# A minibinder for fungal NADH dehydrogenase 1 beta subcomplex subunit 7

The target is fungal NADH dehydrogenase [ubiquinone] 1 beta subcomplex subunit 7.

Target sequence: MTAEDPFQEPEMKMTQQQMMEYRVPLEVRDYCAHLTIPLNRCRRDNYFLPWTCKHEKHEYELCQYSDFVRRINMHKAKKRQEREEARGE

Starting binder sequence: DDDDDIDFDEGKEIARKMFEAYDKLDELLENGDYELAAKYLELYEEYHDKWTKFLRKAAKVLDN

Predicted starting complex, target first:
């Protein structure tokens, strides 16, 4: 009965609320979601001390920023295309 | 619906300040200046909250 207990200690699996947060900006967070796992593990292993886990924090935030810039550029290109089509039609 | 007026340069500036606070915090911790480091940790957390809020707002525009 307990040999396949789905509740055995994977505290690192995302809750339904966490999945909703990642799904809302999915294209932004999908590429970076894999970095939250080592970050959360590191924070727990270091008792959530604020000066620890510098590498994992930095990697995650750099990924978010890079993806944000990419999405901005895509958005600006899409808006320019929509404006040109509205005028040409 | 004024979401098309989202200032992406504001978001980049928030992120820049967050990264600067993070880098300064790292330097201060290495030097053992824990009093000033605590101030920069608080500043980092403030910009991180602003960054998260801005990303959520910007995602609404980018998704629609």

All structures and binding outcomes here come from computation, not from experiment.

## 1. D4E, W51Y and D63E

With D4E, W51Y and D63E, the binder is predicted to bind more weakly, so the starting design remains the template, the best design so far. There, binder W51 lies against target Q64, Y65 and F68, binder D63 forms a salt bridge with target R71, and binder D4 grazes target K79. The variant has no reliable pose. Tyrosine may cover the aromatic patch less fully than tryptophan, but the three effects cannot be separated.

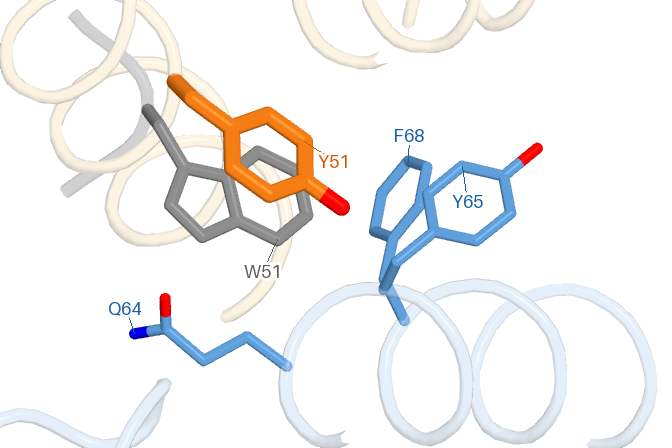
Binder W51Y beside target Q64, Y65 and F68, with the old side chain gray, the new one orange and target residues blue. In every panel, a dashed line is a polar contact in that particular model; the description keeps to bonds found in a majority of the models.

## 2. Y22H, A38Y and Y44S

Predicted affinity rises with Y22H, A38Y and Y44S, and this variant becomes the template. In the binder's first helix, H22 still rests against target K54 and H58, without tyrosine's hydrogen bond to the K54 backbone. In its second helix, S44 gives up packing and a hydrogen bond with target E61 and only brushes target K57, while position 38 has no steady contact before or after.

Elsewhere, binder L41 now meets target W51, and binder H48 meets target K57. Smaller side chains may let the helices settle differently, though no single swap can take the credit.

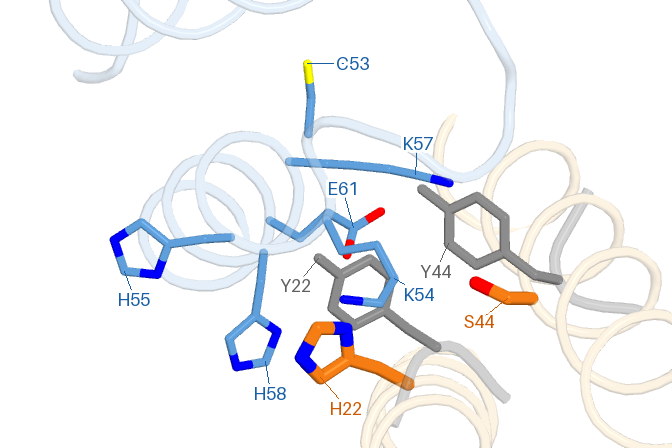
Binder Y22H and Y44S with target C53, K54, H55, K57, H58 and E61.

## 3. F54E

The swap F54E is predicted to be severely damaging. In the template, F54 of the second helix sits against target F68; with glutamate, the binder cannot be placed confidently. A carboxylate is costly to remove from water and probably makes a poor partner for this nonpolar ring.

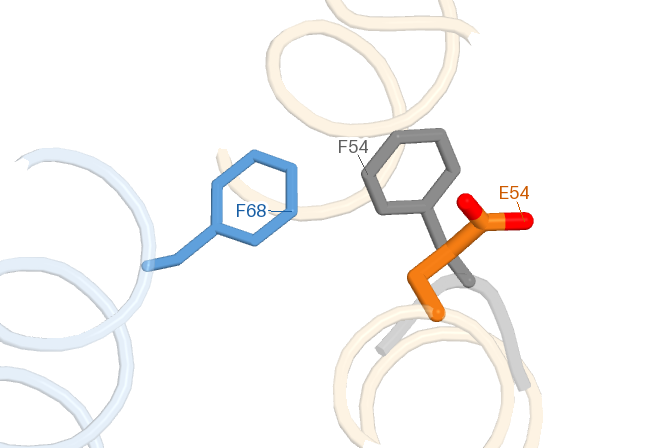
Binder F54E next to target F68.

## 4. F54R

Predicted affinity falls steeply with F54R. The ring that met target F68 is again removed, and no dependable pose emerges. Since both charges fare badly, the position likely needs a hydrophobic surface.

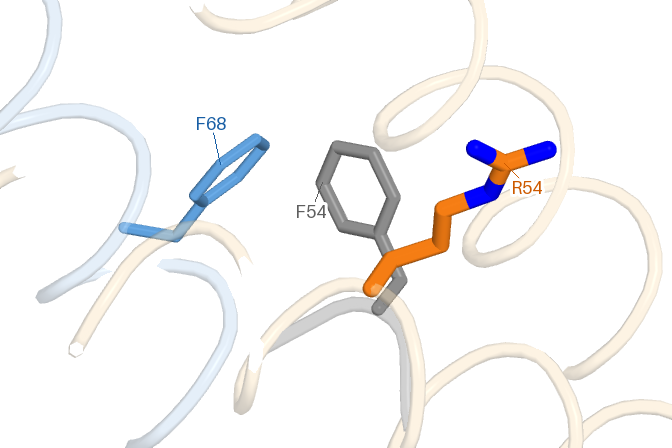
Binder F54R near target F68, with the variant overlaid on the template's pose.

## 5. D26G, R56Q and L62N

The variant carrying D26G, R56Q and L62N is predicted to bind far more weakly. The template's D26 pairs with target K54, its R56 skims target E27, and its L62 nestles among target F68, R71, I72 and H75. The new contacts are uncertain. A lost charge pair, a helix-loosening glycine and a polar amide in place of leucine could each contribute.

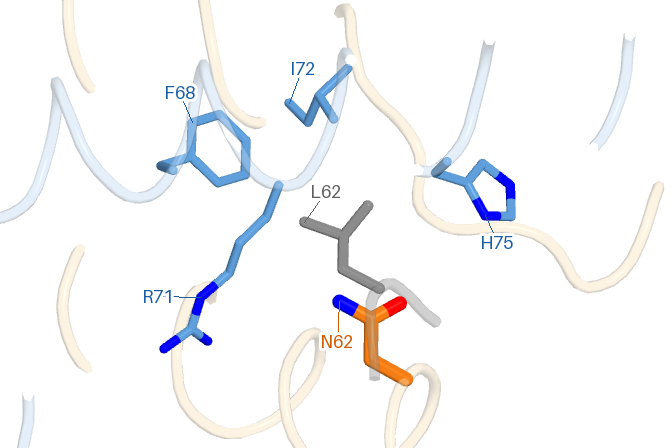
Binder L62N among target F68, R71, I72 and H75.

## 6. D63A

With D63A alone, predicted affinity decreases. Binder D63, at the end of the second helix, has only marginal contact with target R71 in this template, although they form a salt bridge in the starting design. The variant's placement is unresolved, but the result suggests that a negative charge near that arginine is useful.

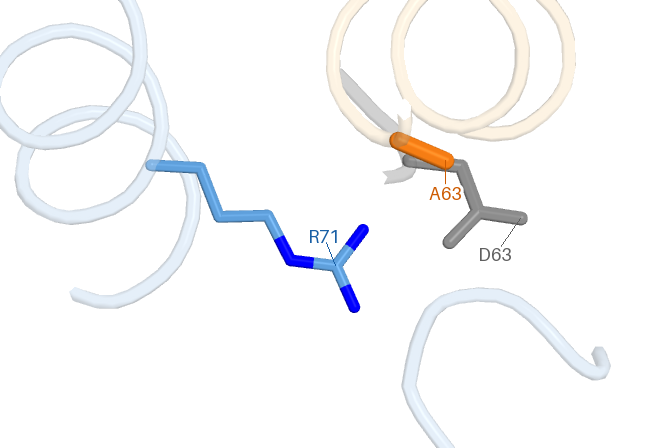
Binder D63A beside target R71.

## 7. F19Y, L41Q and L55F

Together, F19Y, L41Q and L55F are predicted to be highly damaging. The template's F19 fits among target H58, E61, L62 and Y65, its L41 touches target P50 and W51, and its L55 leans on target Q64 and F68. The variant yields no trustworthy pose. Added polarity or bulk could disturb any of these three patches.

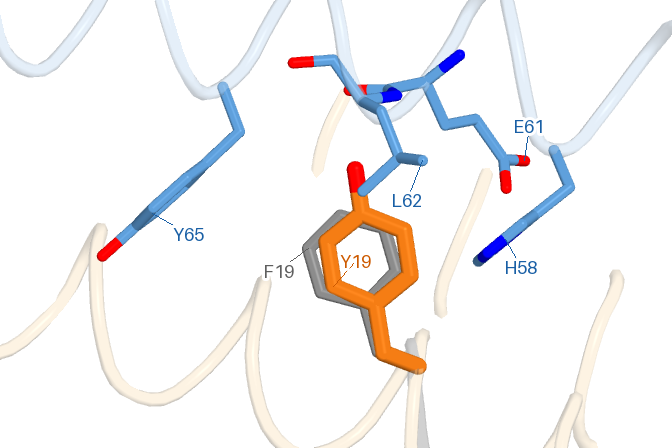
Binder F19Y with target H58, E61, L62 and Y65, superimposed on the template's pose.

## 8. L62T

Predicted affinity falls sharply with L62T. The binder's leucine contacts target F68, R71, I72 and H75, whereas the threonine variant has no well-defined placement. Threonine is shorter, more polar and less suited to a helix, so it probably fills this site poorly. This also makes L62N a plausible contributor to the loss in variant 5.

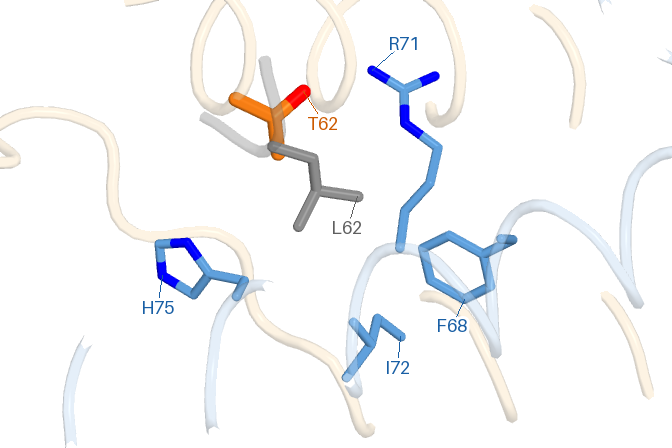
Binder L62T, overlaid on the template's pose, with target F68, R71, I72 and H75.

## 9. L41D

The L41D variant is predicted to bind more tightly and becomes the template. Aspartate, in the second helix, preserves leucine's packing against target P50 and W51 and adds a hydrogen bond to the backbone of that tryptophan. Binder L25, L29 and Y34 also gain contact with target W51. Loops often leave backbone amides free to donate hydrogen bonds, and satisfying one here may position the target's loop for the surrounding packing.

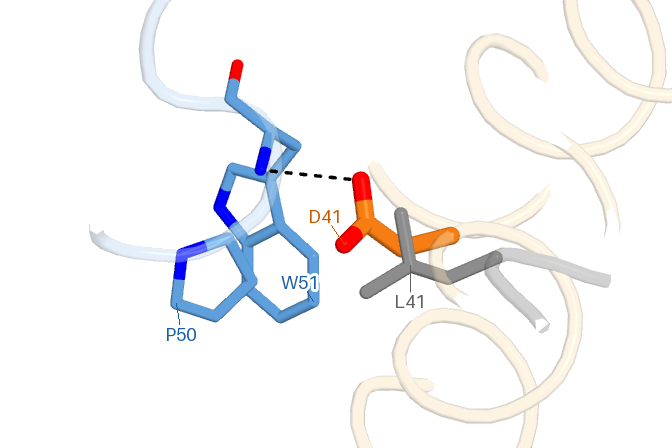
Binder L41D beside target P50 and W51.

## 10. F19W, L29M and D63Q

Combining F19W, L29M and D63Q greatly decreases predicted affinity. Binder W19 gains a hydrogen bond to target E61 but loses target H58. Binder M29 keeps target W51 but loses target K54, and binder Q63 forfeits the salt bridge to target R71.

Binder H22 also trades its packing on target K54 and H58 for a hydrogen bond to target E61, while binder L25 leaves target K54. The new hydrogen bonds apparently cannot repay these losses.

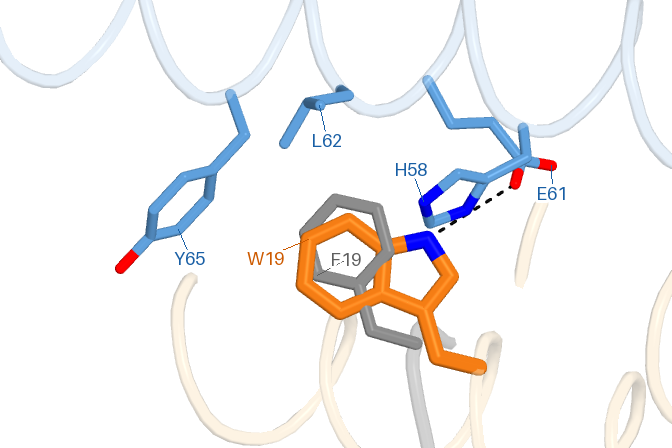
Binder F19W among target H58, E61, L62 and Y65.

## 11. A37I

The swap A37I is predicted to be damaging. Alanine and isoleucine both touch target W51, but binder Y34 now loses that ring, and the backbone of binder S44 loses a hydrogen bond to target K57. The larger, branched side chain may nudge the second helix out of position.

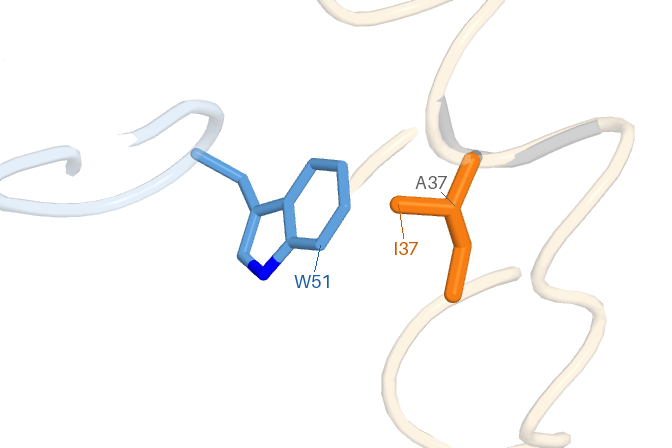
Binder A37I against target W51.

## 12. L29K

With L29K, the binder is predicted to bind more weakly. Leucine in the first helix spans target W51 and K54, while lysine retains only the tryptophan. The backbone hydrogen bond from binder S44 to target K57 also disappears. Repulsion between the new lysine and target K54 is one possible cause, although neutral methionine loses the same contact in variant 10, so leucine's shape may matter too.

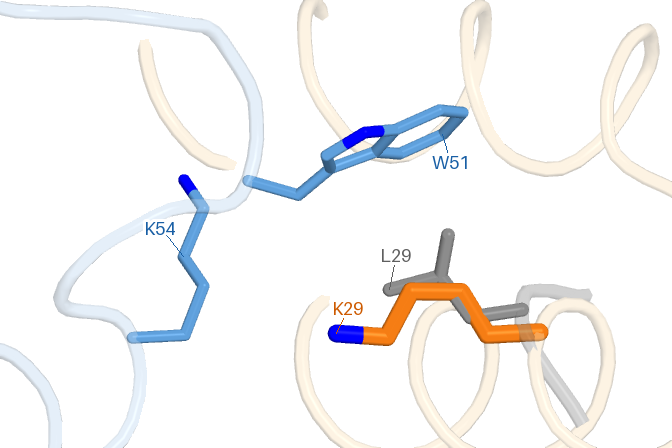
Binder L29K with target W51 and K54.

## 13. D2I, F19V and A37Q

Predicted affinity falls a long way with D2I, F19V and A37Q. The template's D2 has no steady partner, but its F19 meets target H58, E61, L62 and Y65, and its A37 meets target W51. No convincing pose is found for the variant. Valine may underfill its site, and glutamine may crowd a place where isoleucine is already unfavorable.

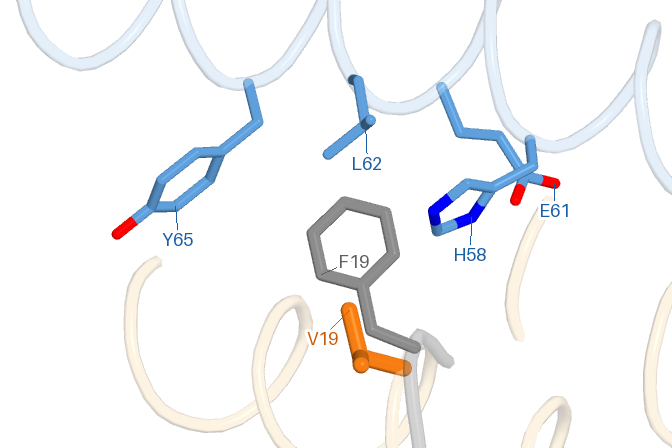
Binder F19V with target H58, E61, L62 and Y65.

## 14. E45R, R56N and L62N

The set E45R, R56N and L62N is predicted to be strongly damaging. In the template, E45 forms a salt bridge with target K57, R56 scarcely reaches target E27, and L62 occupies the site around target F68 and I72. The variant's contacts cannot be assigned. Charge reversal may repel target K57, but losing the binder's L62 could be enough, as variant 8 suggests.

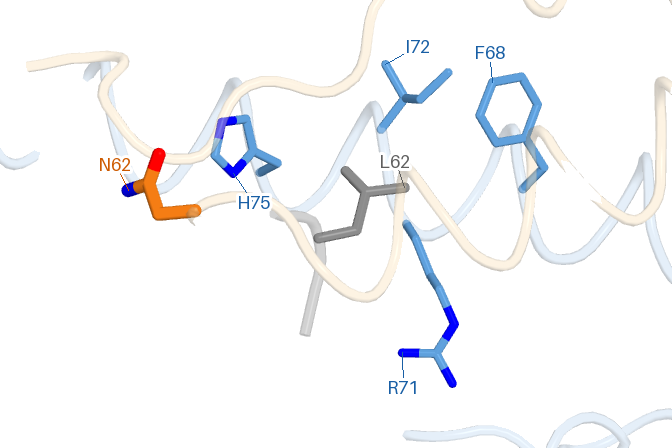
Binder L62N with target F68, R71, I72 and H75, laid onto the template's pose.

## 15. D7L

Predicted affinity increases with D7L, which is carried into the template. Neither aspartate nor leucine at this first-helix position touches the target steadily, so the contacts do not explain the gain.

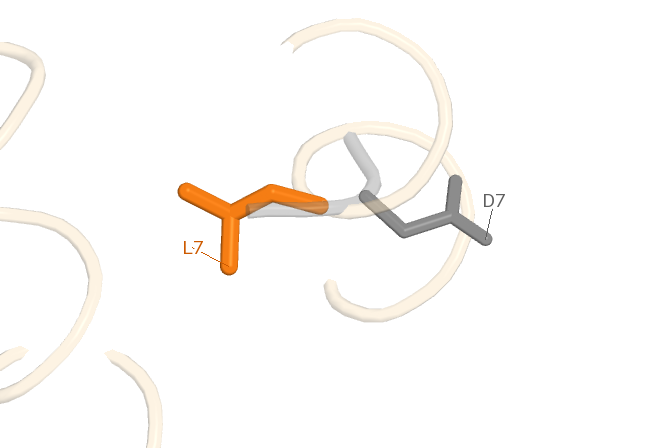
Binder D7L, with no target residue near enough to draw.

## 16. H22Y, Y38A and S44Y

The swaps H22Y, Y38A and S44Y, which reverse variant 2, decrease predicted affinity. Binder Y22 keeps contact with target K54 and H58. Binder Y38 by now rests on target P50, whereas alanine only grazes target W51. Binder Y44 replaces serine's hydrogen bonds to target K57 with one to target E61, and lies against both residues.

Meanwhile, binder D41 loses target P50 and its bond to the target W51 backbone, and binder H48 parts from target K57. The three template residues seem, as a group, to support their neighbors' contacts.

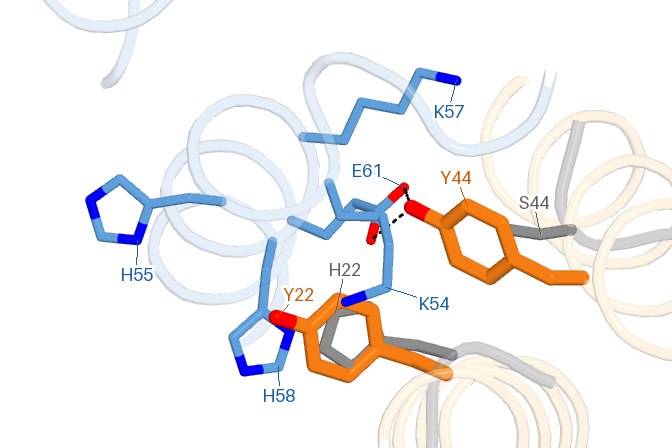
Binder H22Y and S44Y with target K54, H55, K57, H58 and E61.

## 17. E45N

The swap E45N is predicted to be tolerated, with essentially no change, and the template is kept. A hydrogen bond replaces the salt bridge to target K57, and binder H48 loses contact with target Y60. A neutral polar partner for this lysine appears sufficient.

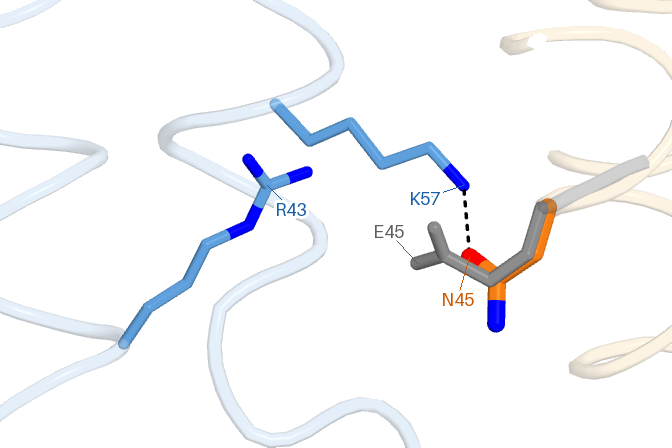
Binder E45N with target R43 and K57.

## The resulting design

The best design overall is variant 15, which carries D7L, Y22H, A38Y, L41D and Y44S. It is predicted to bind far more tightly than the starting binder, with a confidently modelled interface.

Final binder sequence: DDDDDILFDEGKEIARKMFEAHDKLDELLENGDYELAYKYDELSEEYHDKWTKFLRKAAKVLDN

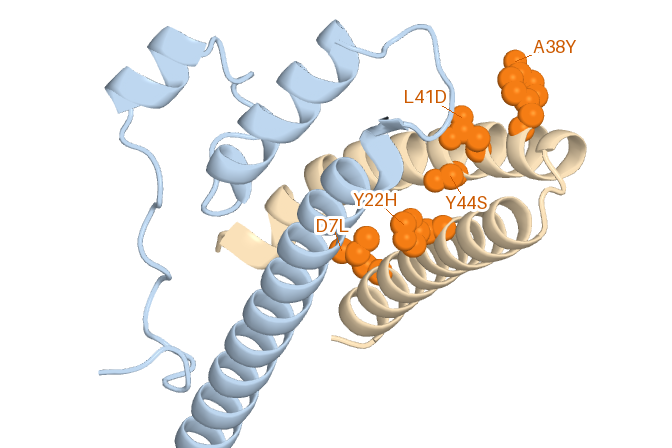
The final complex, with the target pale blue, the binder pale orange and side chains changed from the start as orange spheres.

## What this target wants from a binder

The predictions favor hydrophobic side chains along the target helix bearing Y65, F68 and I72. Single swaps give the clearest support to binder F54 and L62. Binder F19, W51 and L55 also pack along this helix, but are tested only in combinations.

At the target's P50 and W51 loop, the models favor a hydrogen bond acceptor, aspartate, at binder position 41, with a small residue at 37 and leucine at 29. Binder H22, Y38 and S44 are favored as a set, and L7 helps for reasons the contacts leave open. Target K54, K57 and R71 pair with binder D26, E45 and D63 respectively, although asparagine serves about as well at 45.

On the binder, the predictions argue against charge at 54, short polar residues at 62, added bulk at 37, lysine at 29 and removal of the acid at 63. They favor a new hydrogen bond when the surrounding packing survives.